Recognition of a periplasmic heavy metal sensor by a helical minibinder

The starting design is an 84-residue minibinder that lies against a periplasmic heavy metal sensor from Rhodospirillales, mainly through its first, third and fourth helices. All structures and binding changes described here are computed predictions, not measurements.

Target sequence: MGREFLSRWALPASLAFNVFLATVLFMREPGFPPGPPGGPGGPGGPGGPPTPLHLAERLAADLPAADAAILRAAVQSRSQAVEYQWRVWTGMPERARTALAAPDFNAEALRAILAEGREAHYAVDGLIAEVVLDAASGLSAESRQAIARWRPPHPPKGGPPPPR

Starting binder sequence: MDLEDMTFSELIDEVDEAIDEGDTDGMADALYALVKKKEAGEDEGFDEDSKDFIFFAAMKLMRLVPSEEIFILGIKVYEVILPP

Folding the sequences together gives this model.
């Protein structure tokens, strides 16, 4: 239903999508404010909220030391911009819920908040791509291939594989 | 098998297979089922590694499928994996 809803564009589909979006965001269990970046379990720390910078550090830790240093330097050069855009993206759901619940509902304000969130997400993705491009010429071919196929570890299906 | 009947760990495996196959529809379906499991508290096996993996998969899907529906799913995934 949801995925197919968007495959058909139109003004009526756009309006229904905004209501669907608001319903999904509004029905989130009211909860814990996200911790600030750099608080307990901040970016790159154990137990903190997941962030793109945390994933970048996990990736760097899987590379040989010289290549890890190159990647970390590229990450560092863009870390403030990533953190800024990430805060915009992570702050958007609460702003959207507030706009939805306003006594004087304003669809244009909600639409602008959602657009800001989308742009922040695309900006983060672009910054990550720039980090990889900045590092790429200095990385070994092996490390470039490791980056291309990298994903965080997770438990194997059905338990540990047998040796050999 | 119906994704609704799978466990949390089985859904993680479904996402991992979908990434290997380039099956973005499968990624979306399995991630949506994971959100429902998390919301119901049926998240046995959730740990720091699966948290990072789910986050990675959502980010990858949003990059691969730039649609409003997938954007919403990505927000929802992020919110259900936040620490309490």
């Amino acid at each position: 239903m949801g995925r197919e809803f968007l495959s058909r564009w139109a003004l009526p589909a756009s309006l229904a999508f905004n209501v669907f979006l608001a319903t999904v965001l509004f029905m989130r269990e009211p909860g814990f404010p996200p911790g600030p970046p750099g608080g307990p379990g901040g970016p790159g720390g154990p137990g903190g909220p997941p962030t793109p910078l945390h994933l970048a550090e996990r990736l760097a830790a899987d590379l040989p030391a010289a290549d890890a240093a190159i990647l970390r330097a590229a990450v560092q050069s863009r870390s403030q911009a990533v953190e800024y855009q990430w805060r915009v993206w992570t702050g958007m759901p609460e702003r959207a819920r507030t706009a939805l619940a306003a006594p004087d509902f304003n669809a244009e304000a909600l639409r602008a908040i959602l657009a800001e969130g989308r742009e922040a997400h695309y900006a983060v993705d672009g910054l990550i791509a720039e980090v990889v491009l900045d590092a790429a010429s200095g990385l070994s071919a092996e490390s470039r291939q490791a980056i291309a196929r990298w994903r965080p570890p997770h438990p194997p299906k059905g338990g540990p594989p047998p040796p050999r | 098998m119906d994704l609704e009947d799978m466990t949390f760990s089985e859904l993680i495996d479904e996402v991992d297979e979908a990434i290997d196959e380039g099956d973005t529809d499968g990624m979306a379906d399995a991630l949506y089922a994971l959100v429902k499991k998390k919301e119901a508290g049926e998240d046995e096996g959730f740990d720091e590694d699966s948290k990072d993996f789910i986050f990675f998969a959502a980010m990858k899907l949003m990059r691969l499928v730039p649609s409003e529906e997938i954007f919403i799913l990505g927000i929802k995934v992020y919110e259900v994996i936040l620490p309490p």

The binder's first helix meets the target loop around Arg151. Its third helix sets phenylalanines against target Leu55, Trp86 and nearby prolines, and its fourth runs past target Trp89, Met92 and Arg118. Each candidate changes the binder and is compared with its parent, the best design so far.

The arginine 63 to glutamate candidate is predicted to bind far worse. Binder Arg63 rests against target Asp125, whereas glutamate hardly reaches it, and the binder shifts. Repulsion between the carboxylates is a plausible cause.

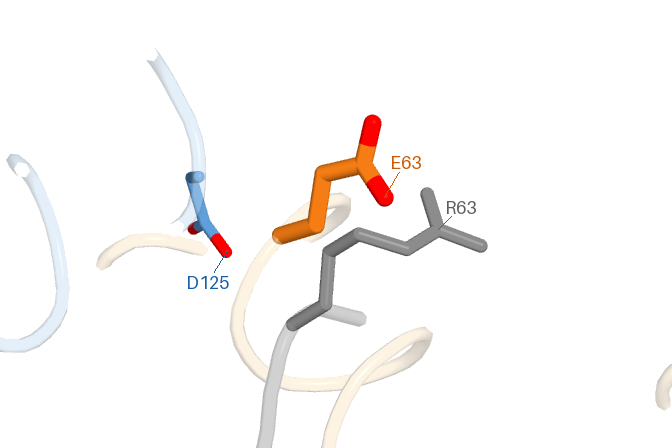
Arginine 63 to glutamate, with the old side chain in gray, the new in orange and target Asp125 in blue. In every panel, a dashed line is a polar contact in that particular model; some don't hold up in repeat predictions, and the text doesn't count them.

Changing phenylalanine 56 to valine greatly weakens the modelled interaction. The ring, on the third helix, spans target Leu55, Trp150, Arg151 and Pro152. Valine keeps only Leu55 and Pro152, so it seems too small for this site.

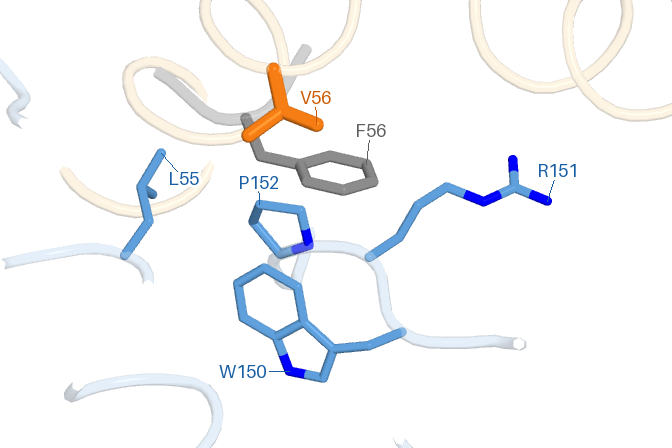
Phenylalanine 56 to valine, with target Leu55, Trp150, Arg151 and Pro152.

With aspartate 52 to glutamine, the binder is expected to bind less avidly. This third-helix aspartate hydrogen-bonds to target His54, forms a salt bridge with Arg58 and touches Leu55 and Pro152. Glutamine hydrogen-bonds to His54 and Arg58 but gives up the charge pairing and the Leu55 and Pro152 contacts, which may explain the loss.

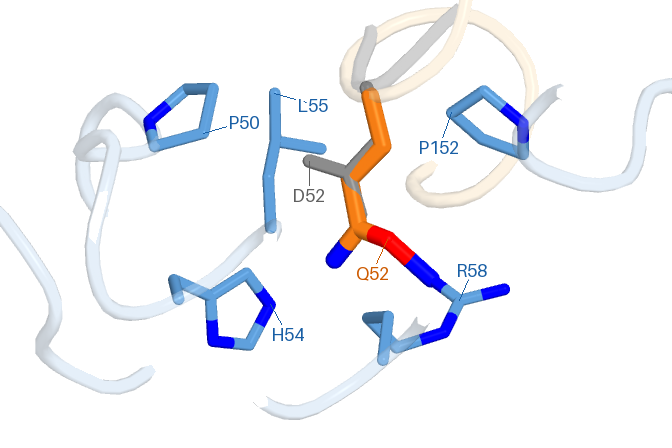
Aspartate 52 to glutamine, with target His54, Leu55, Arg58 and Pro152.

Predicted binding with aspartate 25 to leucine and leucine 82 to phenylalanine worsens. The new leucine, on the second helix, finds target Trp9, while residue 82 in the binder's tail trades target Pro49 for Pro50. The binder moves, and neither change can be blamed alone.

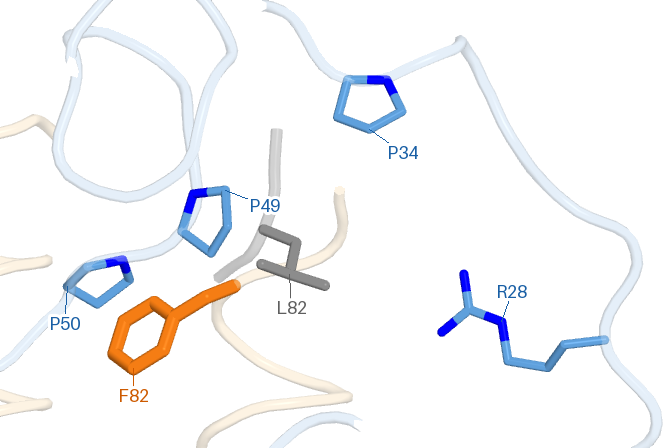
Leucine 82 to phenylalanine, with target Arg28, Pro34, Pro49 and Pro50.

Applied to the parent, aspartate 20 to glycine with aspartate 52 to glutamate disfavors computed binding. Glycine removes a first-helix salt bridge to target Arg151. Glutamate keeps the bonds to target His54 and Arg58 but, like glutamine, loses Leu55 and Pro152. The binder repositions, and either change could be responsible.

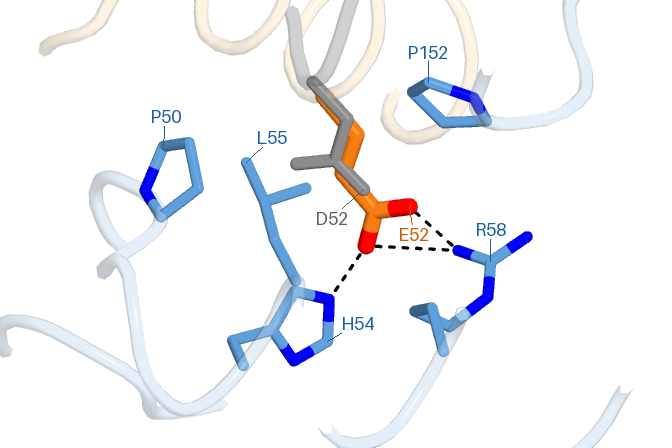
Aspartate 52 to glutamate, with target His54, Leu55, Arg58 and Pro152.

The aspartate 13 to threonine candidate is predicted to bind about equally well. The first-helix aspartate leans on target Lys157, while threonine finds no lasting partner, suggesting that this contact adds little. The starting design remains the parent.

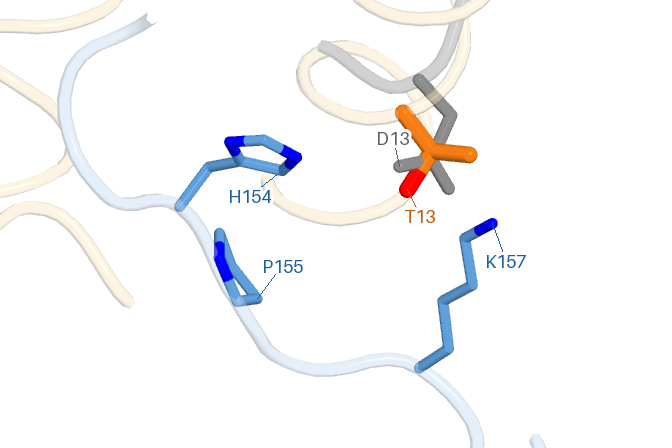
Aspartate 13 to threonine, with target His154, Pro155 and Lys157.

Changing aspartate 25 to isoleucine and phenylalanine 71 to glutamate strengthens the modelled interaction. Isoleucine meets target Leu6, and binder Tyr32 gains target Phe5. On the fourth helix, the phenylalanine lies against target Trp89, Met92, Gly117 and Arg118; glutamate stays beside Arg118 and hydrogen-bonds to Trp89 and His121, whose ring NH groups can donate to a carboxylate. Either the nonpolar contacts or the new bonds could supply the gain, and both changes are carried forward.

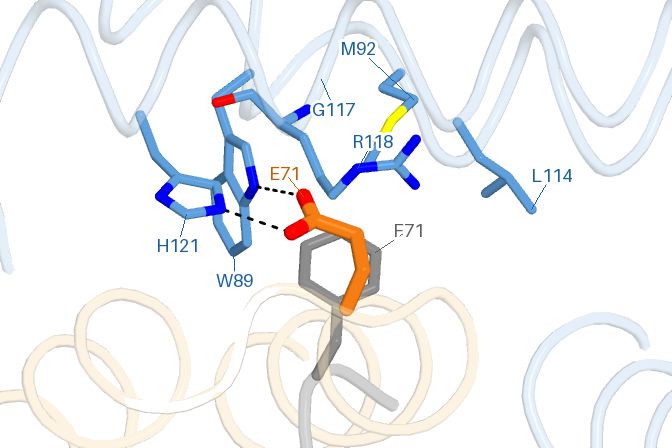
Phenylalanine 71 to glutamate, with target Trp89, Met92, Arg118 and His121.

With phenylalanine 55 to leucine and isoleucine 72 to glutamate, the binder is expected to bind far less avidly. Leucine keeps most of the ring's contacts but loses target Pro52. In this parent, binder Ile72 sits against target Phe17, Phe20 and Leu21; glutamate lies against Val19 and Phe20, and the binder shifts. A charge on so nonpolar a surface is probably costly, though the changes are not separated.

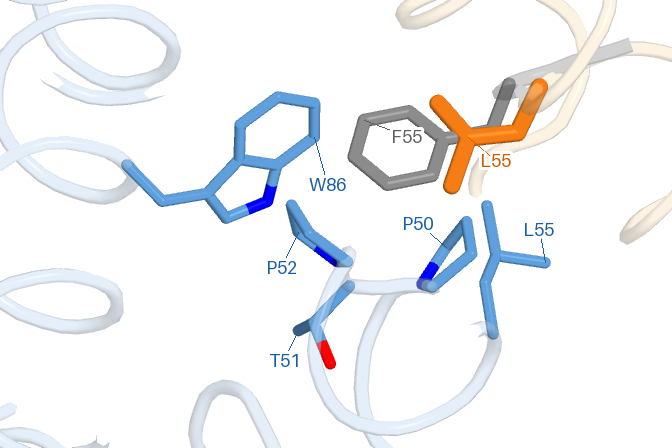
Phenylalanine 55 to leucine, with target Pro50, Thr51, Pro52, Leu55 and Trp86.

Predicted binding with isoleucine 19 to glutamine worsens sharply. Both side chains reach from the first helix to target Arg151, so the local contacts do not explain the result. The binder does settle differently, losing its contacts with target Phe5 and, through binder Asp49, target Pro153.

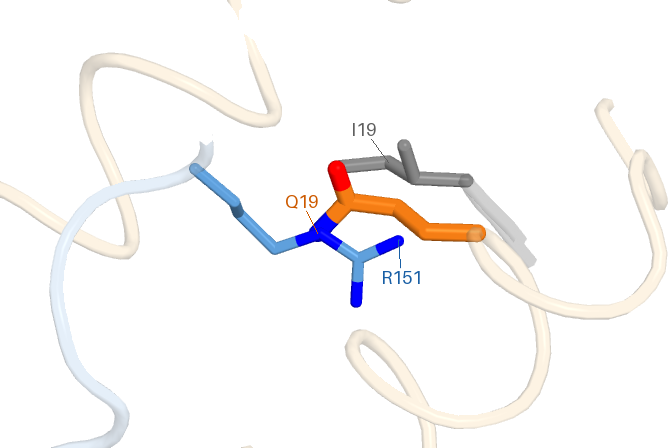
Isoleucine 19 to glutamine, with target Arg151.

Applied to the parent, methionine 1 to phenylalanine with glutamate 79 to phenylalanine strongly disfavors computed binding. Binder residue 1 has little contact either way. Residue 79, on the fourth helix, exchanges a salt bridge with target Arg28 for contact with Thr90 and Pro93. The binder moves and its Glu71 loses its hydrogen bonds, which may contribute to the drop.

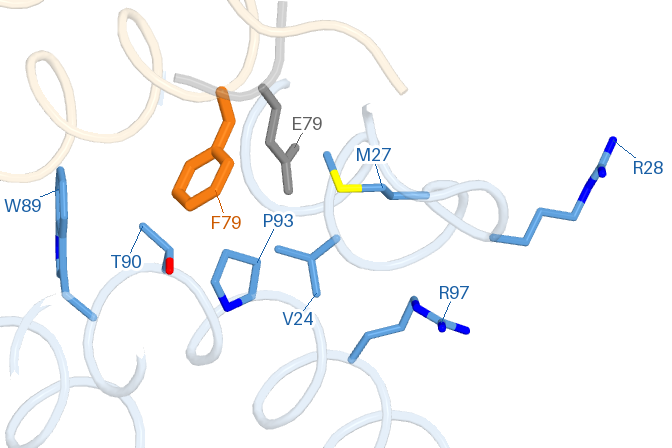
Glutamate 79 to phenylalanine, with target Arg28, Thr90, Pro93 and Arg97.

The isoleucine 75 to tyrosine candidate is predicted to bind better. On the fourth helix, tyrosine keeps isoleucine's contacts with target Trp89 and Met92, extends to Pro93 and hydrogen-bonds with Trp89, including its backbone. A ring tipped with a hydroxyl seems to suit this largely nonpolar patch with polar groups within reach. This candidate becomes the parent.

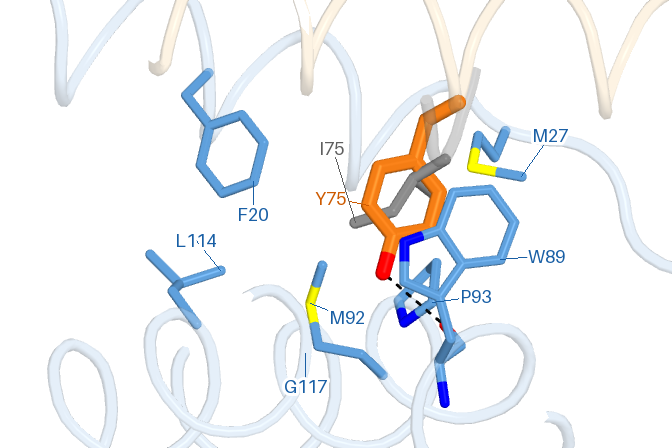
Isoleucine 75 to tyrosine, with target Trp89, Met92 and Pro93.

Changing phenylalanine 55 to glycine weakens the modelled interaction. The third-helix ring covers target Pro50, Thr51, Pro52, Leu55 and Trp86, whereas glycine only grazes Pro50, and the binder shifts. Lost packing is the likely reason, and glycine may also loosen the helix.

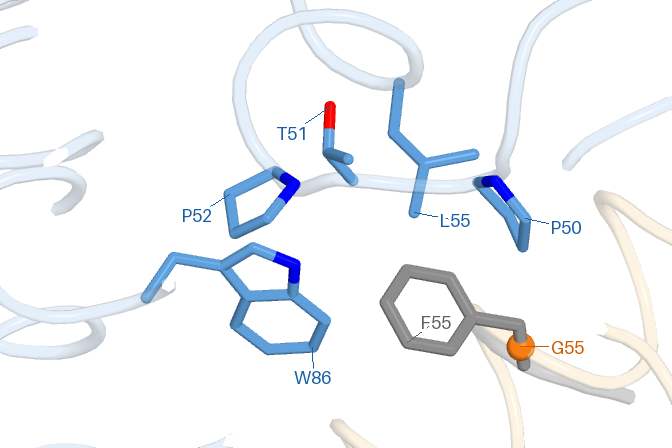
Phenylalanine 55 to glycine, with target Pro50, Thr51, Pro52, Leu55 and Trp86.

With lysine 76 to arginine, the binder is expected to bind much as before. The fourth-helix lysine has no stable partner, and arginine reaches target Thr23 to no evident benefit. The change is not kept.

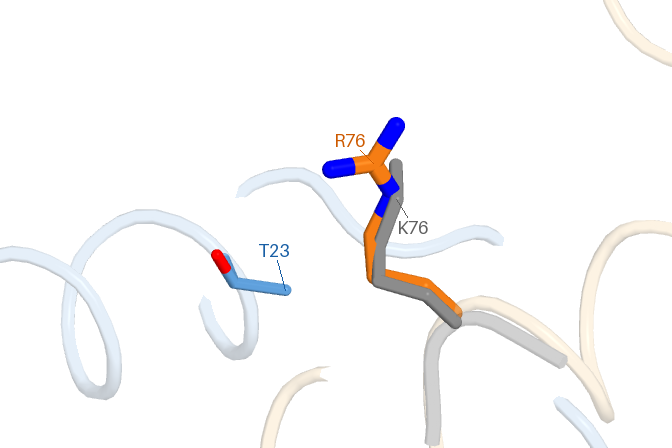
Lysine 76 to arginine, with target Thr23.

Predicted binding with isoleucine 72 to tryptophan holds about level. In the present parent, isoleucine only brushes target Val19 and Thr23. Tryptophan lies against target Phe20 and Thr23 and hydrogen-bonds to the latter, but the added contact brings no clear gain, and the parent stays.

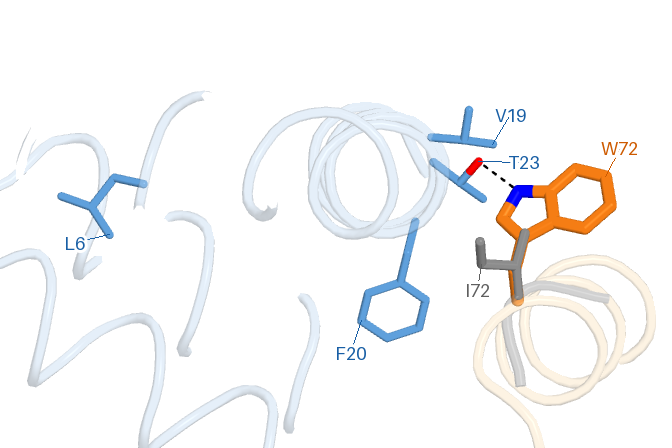
Isoleucine 72 to tryptophan, with target Val19, Phe20 and Thr23.

Applied to the parent, phenylalanine 55 to leucine with glutamate 79 to phenylalanine is roughly neutral for computed binding. Leucine again loses target Pro52, while residue 79 leaves target Arg28 for Met27, Phe32, Pro33, Thr90 and Pro93. The earlier large losses involving these changes may therefore reflect their companion changes or the different parent. Neither is kept.

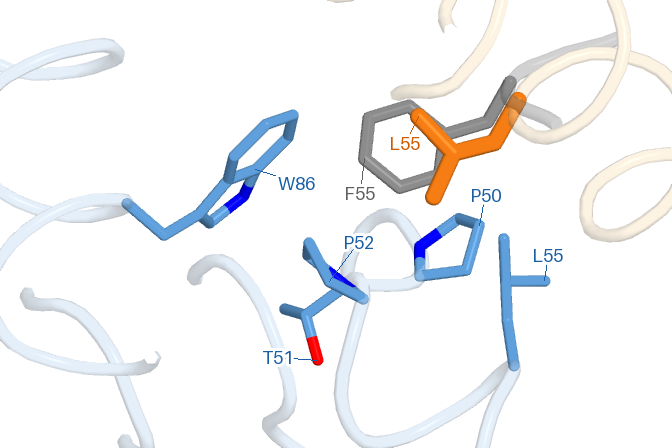
Phenylalanine 55 to leucine, with target Pro50, Thr51, Pro52, Leu55 and Trp86.

The arginine 63 to tyrosine candidate is predicted to bind about equally well. In this parent, the arginine forms a salt bridge with target Asp125, and tyrosine keeps the contact without the charge. The earlier glutamate thus probably suffers from repulsion or lost contact more than from the missing positive charge. Arginine stays.

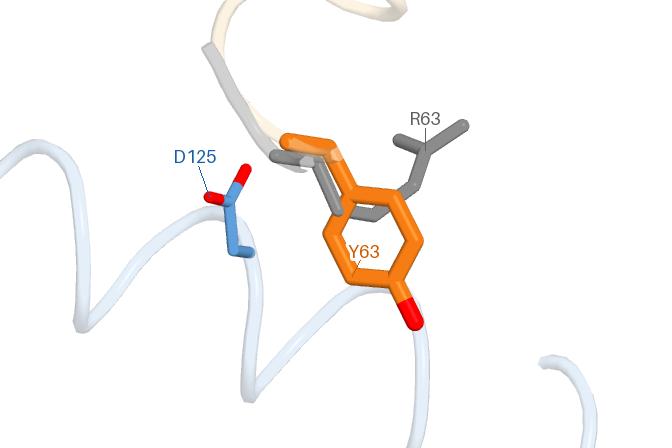
Arginine 63 to tyrosine, with target Asp125.

The best design overall carries aspartate 25 to isoleucine, phenylalanine 71 to glutamate and isoleucine 75 to tyrosine. It is predicted to bind far better than the start, with a confidently modelled interface.

Final binder sequence: MDLEDMTFSELIDEVDEAIDEGDTIGMADALYALVKKKEAGEDEGFDEDSKDFIFFAAMKLMRLVPSEEIEILGYKVYEVILPP

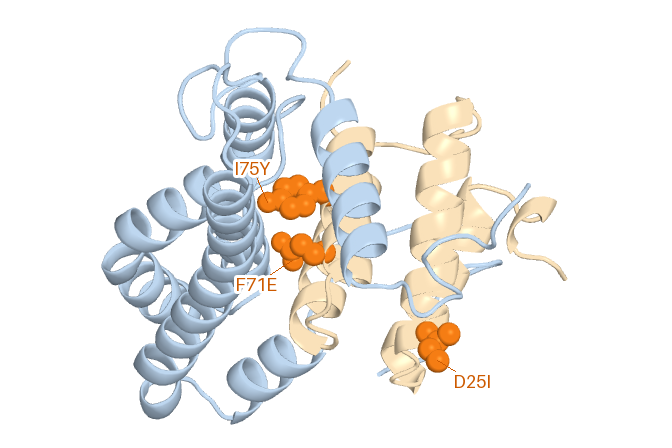
The final complex, with the target in pale blue, the binder in pale orange and the side chains that differ from the start as orange spheres.

Against this target, the predictions favor a bulky nonpolar core on the binder's third helix: Phe56 against target Leu55 and the Trp150 to Pro152 loop, and Phe55, or perhaps leucine, against target Pro50 and Trp86. Beside that core they favor binder Asp52 paired with target Arg58, and binder Ile19 at target Arg151, where binder Asp16 and Asp20 form salt bridges. On the fourth helix they favor binder Tyr75, which both packs and hydrogen-bonds at target Trp89. Binder Glu71 bonds there too, though its benefit is seen only together with Ile25.

The predictions argue against small side chains at binder positions 55 and 56, glutamine at 19 or 52, an acid facing target Asp125 and, less certainly, an acid at binder position 72. Added contact alone is not enough, since larger side chains at binder positions 72 and 76 leave predicted binding about where it is.